# Substitutions in a nanobody against a catfish fatty-acid binding protein

The target was a cytosolic fatty-acid binding domain-containing protein from Siluroidei: MDAFFGSWTLVTSDNFEKYMEALGLPPAMKEYGQNMKAVVIFSQDGDYIVKKTKMYEATNRTFTFTFKLGEEFDESTIDFRVCKSVLNLEGGKLIHLQKWDGKEATTISEIQDGKLIITFILGDIVSVRTYERI

The starting binder was a 121-residue nanobody: QVQLQESGGGLVQPGGSLRLSCAASGFTISDAFMSWVRQAPGEGREWVSSIEPNSGKTYYADSVKGRFTIARDNVKNTLYLLMDSLKSDDTAVYYCARLIEDVKSSHPVYWGQGTQVTVSS

In silico complex, binder last:
């Protein structure tokens, strides 16, 4: 996890609108995922890992997500799913698996060349968002 | 403590009308992104309608557009869903939901307990 800790600003986003459409994200929530001024922050709070996403200058809002590696939990998403979710660190990749209604989605976070790469996978739909360290 | 209490559900015939209420406490409803979300038996949760903080701009799922109206009363701190021309497909538990920011949890949405709406001939 140490490589992930810190603040990361969004620099590119690919196919994320299609990923959000496939999830059924309400139109009013669209700006939360599309904003080119998004900041992701990883930190630690005791035994928990904390992920914050700031939607700078669009809504000026922060969404905080906490977890322990390897522990399944109930997750209520901003797109109104209620999932059984788990995050694992595998080969330097943080893998977030969500399961709901017989469906699954996978989010993979990794560090490549000093950049944070987050890949969102839902069936055949793949979205890639790239962040630089602040 | 934040609380959301839904009411106004019941049994209604096709073509009928209902008004759902969601009494909010522990926060100012006009400062929050508020939504109605429903869950039919054996199905996942389906977004129905939302109202933006402050501006009060409203949004509807295509399945309910023209039949349902979301509204809020800032004096009573209460969210409403006015449902007209009800169909059997509208049968579900209806939840009032608040999008929450800056919470140390994996729950960015706070849910009420739900109210049952049953549309049957």
């Amino acid at each position: 996890m140490d490589a992930f800790f810190g603040s990361w600003t969004l620099v590119t986003s690919d196919n994320f609108e299609k990923y959000m459409e496939a999830l059924g994200l309400p139109p009013a929530m669209k700006e939360y995922g599309q904003n080119m001024k998004a900041v992701v922050i990883f930190s630690q709070d005791g035994d928990y890992i904390v992920k914050k996403t700031k939607m700078y200058e669009a809504t000026n809002r922060t969404f905080t997500f906490t977890f322990k590696l390897g522990e399944e939990f109930d997750e209520s998403t901003i797109d109104f799913r209620v999932c059984k979710s788990v995050l694992n660190l595998e080969g330097g990749k943080l893998i977030h698996l969500q399961k709901w209604d017989g469906k699954e989605a996978t989010t993979i976070s990794e560090i490549q060349d000093g950049k944070l790469i987050i890949t969102f996978i839902l069936g055949d739909i793949v979205s890639v968002r790239t962040y630089e360290r602040i | 403590q934040v609380q959301l209490q839904e009411s106004g559900g019941g049994l209604v015939q096709p073509g009928g009308s209902l008004r759902l209420s969601c009494a909010a406490s522990g926060f100012t409803i006009s400062d929050a992104f508020m939504s109605w979300v429903r869950q039919a038996p054996g199905e996942g949760r389906e977004w129905v309608s939302s109202i933006e903080p402050n501006s009060g701009k409203t949004y509807y799922a295509d399945s309910v557009k023209g039949r349902f109206t979301i509204a809020r009363d800032n004096v009573k701190n209460t969210l409403y869903l006015l449902m007209d021309s009800l169909k059997s497909d509208d049968t579900a538990v209806y939840y009032c939901a608040r999008l929450i920011e800056d919470v140390k949890s994996s729950h960015p949405v706070y849910w009420g307990q739900g109210t049952q709406v049953t549309v049957s001939s």

No binding measurements were involved; every structure and outcome here was computed. Numbering runs sequentially along each chain, without an antibody scheme.

The site on the target combined a mostly helical stretch from Pro26 to Tyr32 with strands and loops around Arg61 to Thr66 and Phe73 to Val82. The nanobody laid CDR3 along the strands, met the helix with CDR1 and CDR2, and covered target Phe80 largely with framework residues. Each variant was compared with its parent, the best design up to that point.

## S30R + P108Q

With S30R + P108Q adopted, the target was predicted to be held more tightly. Binder position 30, in CDR1, made no lasting contact as either residue. In CDR3, Pro108 had rested against target Ser76, Thr77 and Ile78; Gln108 stayed against the latter two and formed a backbone hydrogen bond with Ser76. Proline lacks a backbone NH, which may explain the gain, although neither substitution was tested alone. Nearby, binder Ser106 lost its backbone bond to target Ser76, while binder Ser105 gained one to target Thr66. Both substitutions were carried forward.

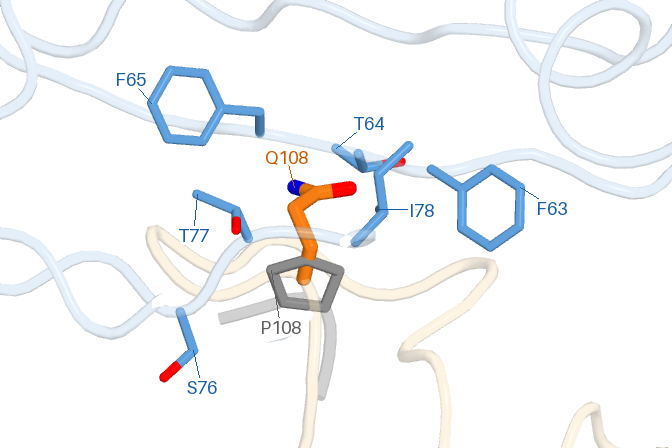
P108Q, with the old side chain gray, the new one orange, and target residues including Ser76, Thr77 and Ile78 blue. Each close-up shows one of several predicted models, with close polar atoms joined by dashes; a bond that most other predictions lack is treated as absent in the text.

## H107N

When H107N was made in this binder, predicted binding went up. The parent's His107 lay against target Asp74, Glu75 and Ser76, hydrogen bonding to the serine's backbone and side chain. Asparagine kept those bonds with a smaller footprint, and binder Glu101 gained a hydrogen bond to target Tyr32. A compact amide may fit this polar strand more easily than a ring. Asn107 was kept.

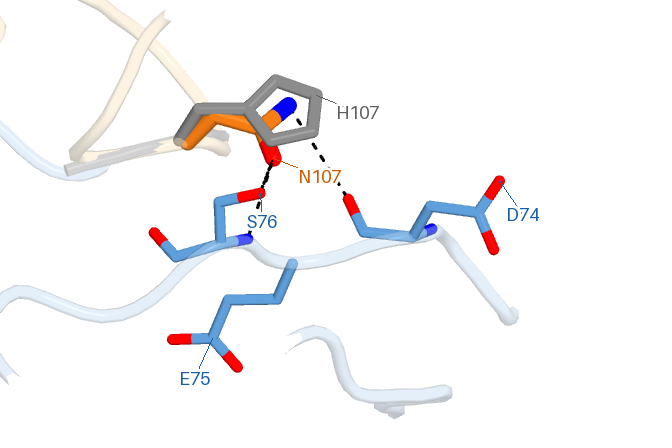
H107N beside target Asp74, Glu75 and Ser76.

## I100L

Taken alone, I100L was expected to give tighter binding than the parent. Either side chain at this CDR3 position only grazed target Phe63, and nothing changed elsewhere, so the contacts did not explain the gain. This variant became the parent.

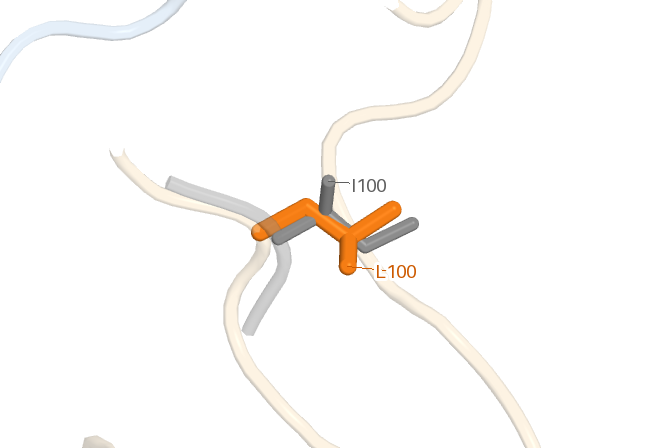
I100L, with no target residue close enough to draw.

## L99I

Computationally, the binder carrying L99I bound far less favorably than the parent. Leu99 in CDR3 had bridged target Met29 and Tyr32 on the helix to Phe63 and Ile78. Isoleucine kept only Ile78 of these and picked up target Phe80, while binder Glu52, Pro53 and Glu101 lost their packing against target Tyr32. Branching nearer the backbone probably left it the wrong shape to span this hydrophobic patch. Leu99 stayed.

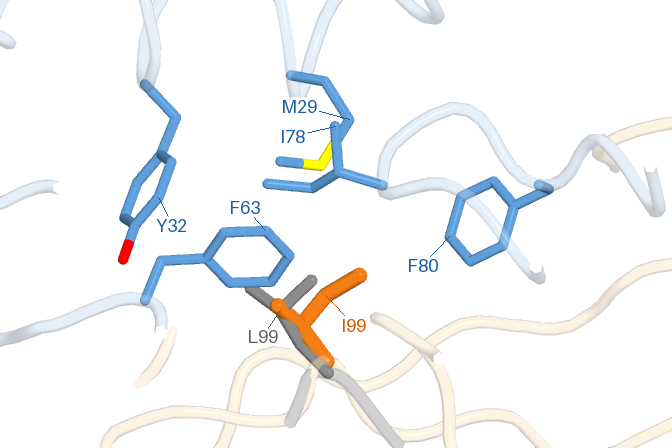
L99I among target Met29, Tyr32, Phe63, Ile78 and Phe80.

## L100F

With L100F installed, the nanobody was modelled as a much inferior binder. Like leucine, phenylalanine hardly reached the target, just brushing its Thr62 and Phe63. Elsewhere, binder Trp47 traded target Pro27 and Ala28 for Met29, and binder Pro53 left target Tyr32. The bulky ring may have disturbed the fit against the helix indirectly. Leu100 was retained.

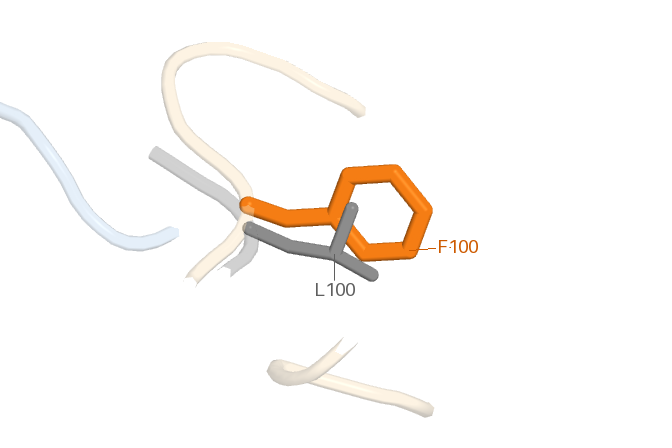
L100F, with no target residue near enough to appear.

## E101Q

For the E101Q variant, the computed interface bound worse. Glu101 in CDR3 had formed a salt bridge with target Arg61 and a hydrogen bond with target Tyr32. Neutral glutamine still lay against target Arg61 and Phe63, but offered the arginine only a hydrogen bond and lost the tyrosine, as did binder Leu99. Losing the charge pair with nothing to replace it plausibly contributed. The substitution was dropped.

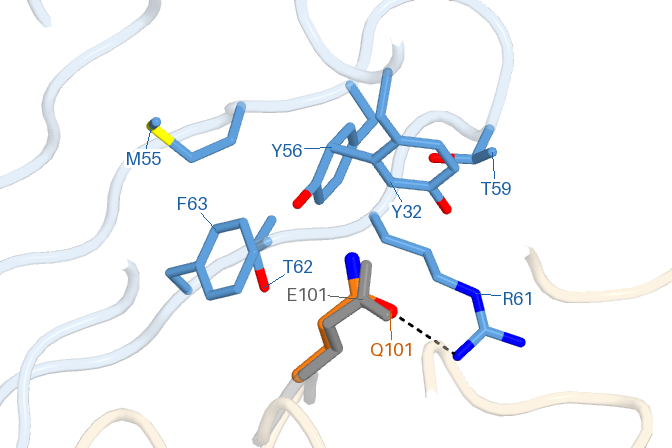
E101Q with nearby target residues, including Tyr32, Arg61 and Phe63.

## F33L + S35F

Had F33L + S35F been adopted, the predicted hold on the target would have been far weaker. In CDR1, Phe33 had covered target Ala28, Met29 and Tyr32, whereas leucine touched Ala28 and Arg61. Binder Phe35 kept the serine's contact with target Phe80 and added Met29, but binder Asp31 lost its backbone hydrogen bond to target Arg61. Poorer helix coverage, crowding by the new ring, or both could have been responsible. Neither substitution was kept.

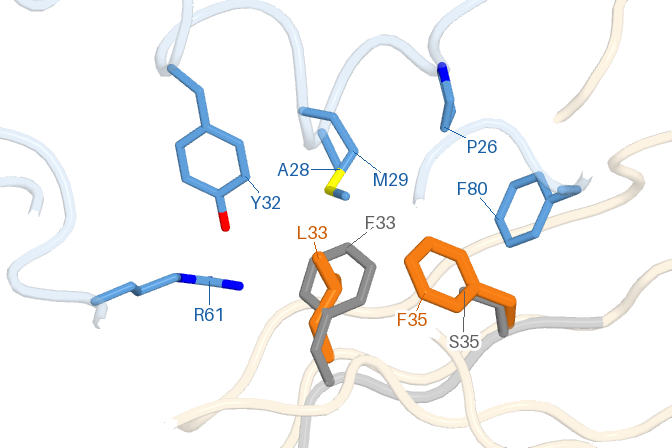
F33L + S35F near target Ala28, Met29, Tyr32, Arg61 and Phe80.

## E101L

When E101L was made, predicted binding stayed about where it was. Leucine gave up the glutamate's salt bridge to target Arg61 and hydrogen bond to target Tyr32, while remaining against Arg61 and Phe63. This time, unlike with glutamine, binder Asp102 took over the salt bridge. That suggested the arginine's acidic partner could come from either position, with leucine's nonpolar surface perhaps helping too. The parent was unchanged.

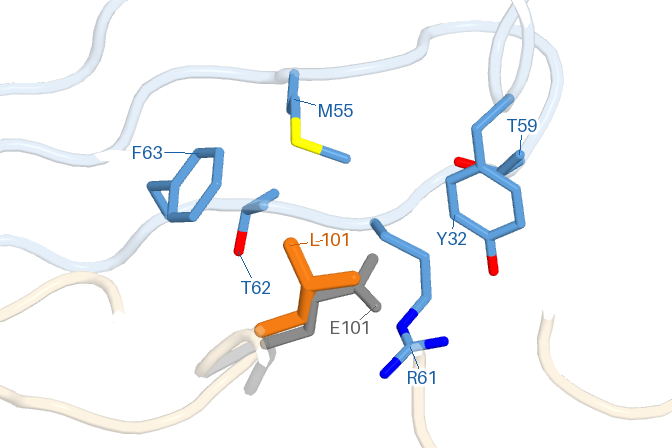
E101L facing target Tyr32, Met55, Arg61 and Phe63.

## F33Y

On its own, F33Y was expected to give looser binding than the parent. Tyrosine touched the same target residues as phenylalanine: Ala28, Met29 and Tyr32. Around it, however, binder Trp47, Pro53 and Tyr59 lost helix contacts, and binder Glu52 came close to the like-charged target Glu31. Accommodating the hydroxyl may have displaced these neighbors. Phe33 stayed.

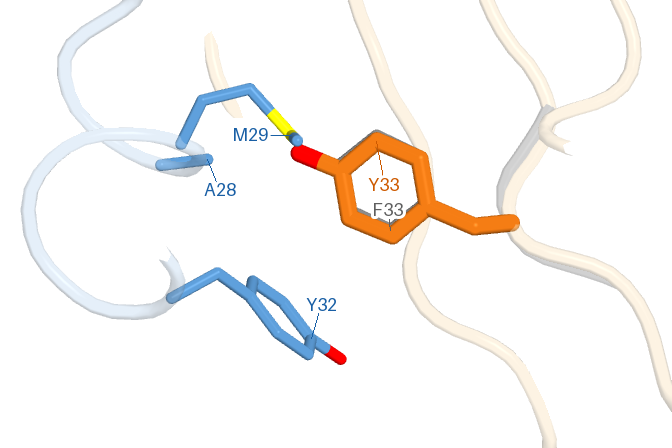
F33Y against target Ala28, Met29 and Tyr32.

## S105H + N107T

Computationally, the binder carrying S105H + N107T compared very unfavorably with the parent. The backbone of binder Ser105 had paired with target Thr64 and Thr66; histidine kept only the Thr66 pairing. Binder Thr107 still bonded to the backbone of target Ser76, but lost asparagine's bond to that side chain and its packing against Glu75 and Ser76. Both substitutions thinned the hydrogen bonding along the strands, so either could have caused the loss. Both were discarded.

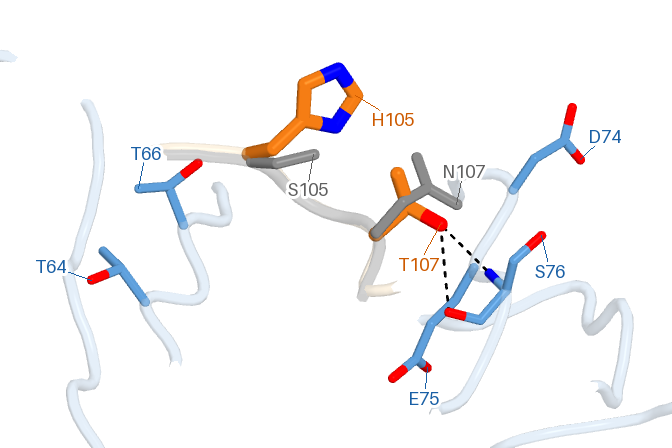
S105H + N107T alongside target Thr64, Thr66, Glu75 and Ser76.

## N54Q

With N54Q installed, the nanobody was modelled as a roughly equivalent binder. Asn54 in CDR2 had only skimmed target Arg61, and glutamine found no consistent partner. There was apparently little to lose at this peripheral position, and the parent stood.

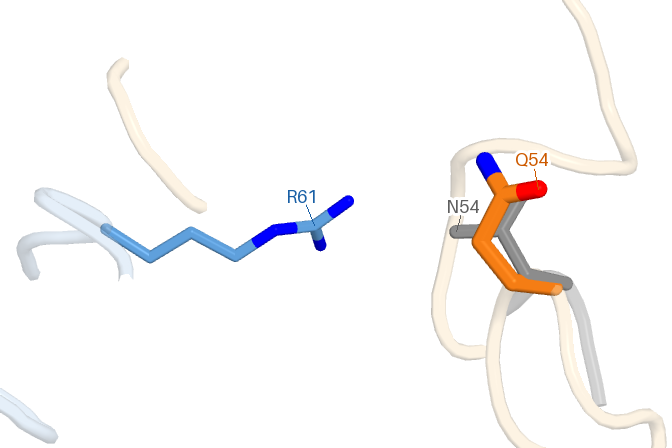
N54Q near target Arg61.

## Q108F

For the Q108F variant, predicted binding at the interface was far worse. In this parent, Gln108 sat against target Phe63, Thr77 and Ile78 and hydrogen bonded to the Ile78 backbone. Phenylalanine kept the backbone pairing with target Ser76 and reached target Phe65, but lost Ile78 entirely. Binder Asp31 and Asp102 also lost contacts with target Arg61. Extra aromatic contact seemingly could not replace a well-placed amide, and Gln108 was retained.

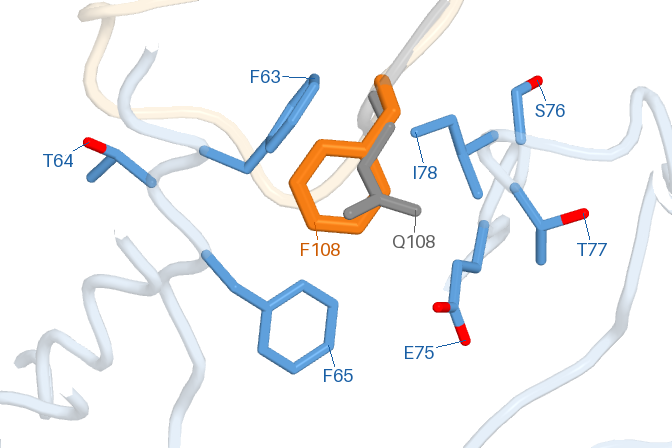
Q108F among target Phe63, Phe65, Ser76, Thr77 and Ile78.

## Q108N

Had Q108N been adopted, the target would have been held far more weakly, according to the prediction. The shorter amide bonded to the backbone of target Thr64 instead of Ile78 and no longer touched Thr77. Binder Trp47, Glu52 and Pro53 also lost helix contacts. Together with Q108F, this suggested that the position needed glutamine's reach as well as its polar tip. The parent stayed as it was.

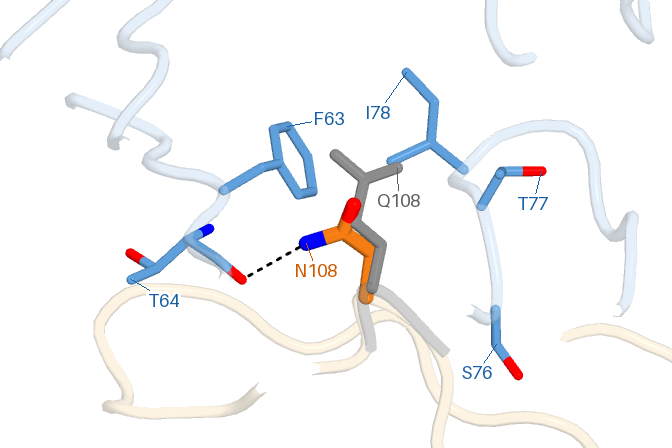
Q108N with target Phe63, Thr64, Ser76, Thr77 and Ile78.

## D102Q

When D102Q was made, computed binding went down. Asp102 in CDR3 had leaned on target Arg61 and bonded to both the backbone and side chain of target Thr62. Glutamine preserved part of that network, but exchanged a bond to the Thr62 backbone for one to the backbone of target Asn60. It also left Arg61, as did binder Asp31. A short acid probably suited this spot beside the arginine better, and Asp102 remained.

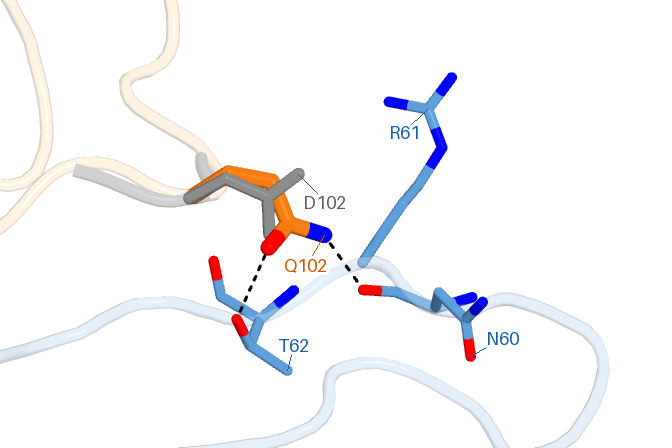
D102Q next to target Asn60, Arg61 and Thr62.

## P53E + L100A

Taken as a pair, P53E + L100A was expected to give weaker binding than the parent. In CDR2, Glu53 swapped proline's contact with target Tyr32 for a salt bridge to target Arg61, while binder Ala100 lost leucine's faint touch on target Phe63. Binder Phe33 also left target Tyr32, and binder Asp31 lost its bond to the arginine. The new charge pair apparently did not offset these losses, though the cost could not be assigned to either substitution. Neither was carried forward.

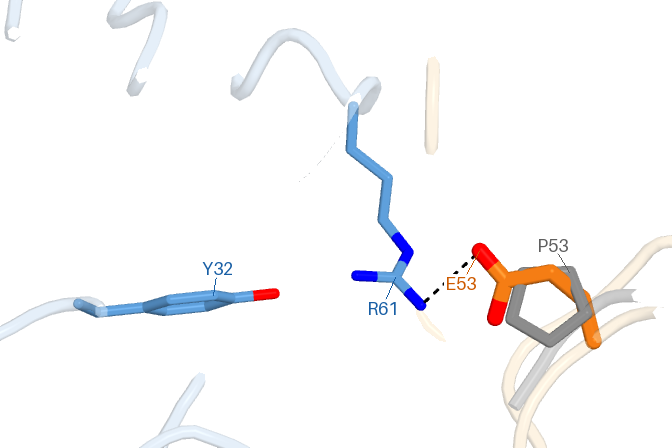
P53E with target Tyr32 and Arg61.

## The resulting design

The best design carried S30R + I100L + H107N + P108Q and was predicted to bind far better than the start, with a confidently modelled interface.

Its sequence was: QVQLQESGGGLVQPGGSLRLSCAASGFTIRDAFMSWVRQAPGEGREWVSSIEPNSGKTYYADSVKGRFTIARDNVKNTLYLLMDSLKSDDTAVYYCARLLEDVKSSNQVYWGQGTQVTVSS

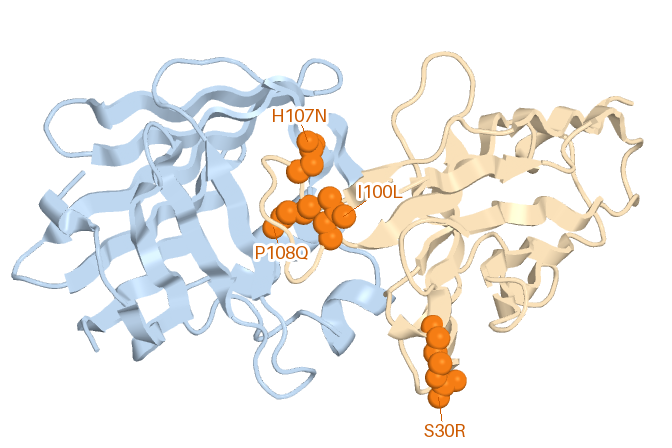
The whole complex, with the target pale blue, the binder pale orange and the substituted side chains as orange spheres.

## What this target wants from a binder

The predictions favored a closely fitted hydrophobic center. Binder Leu99 spanned target Met29, Tyr32, Phe63 and Ile78, and binder Phe33 covered the helix. Binder Val37, Trp47, Val109 and Trp111 surrounded target Phe80, although those positions were never varied.

Along the strands, they favored polar CDR3 residues of suitable length: Asp102 at target Thr62, Asn107 at target Ser76, and Gln108 reaching the backbone of target Ile78, with the binder's Ser105 backbone paired to target Thr64 and Thr66. Target Arg61 appeared to prefer a salt bridge from binder position 101 or 102. Leucine did best at binder position 100, despite minimal contact.

The changes to avoid were isoleucine at binder position 99, phenylalanine at 100, tyrosine at 33, glutamine at 101 or 102, and a shorter or aromatic residue at 108. Even conservative swaps could be costly, and many variants with weaker predicted binding lost contacts away from the substitution, particularly at target Ala28, Tyr32 and Arg61.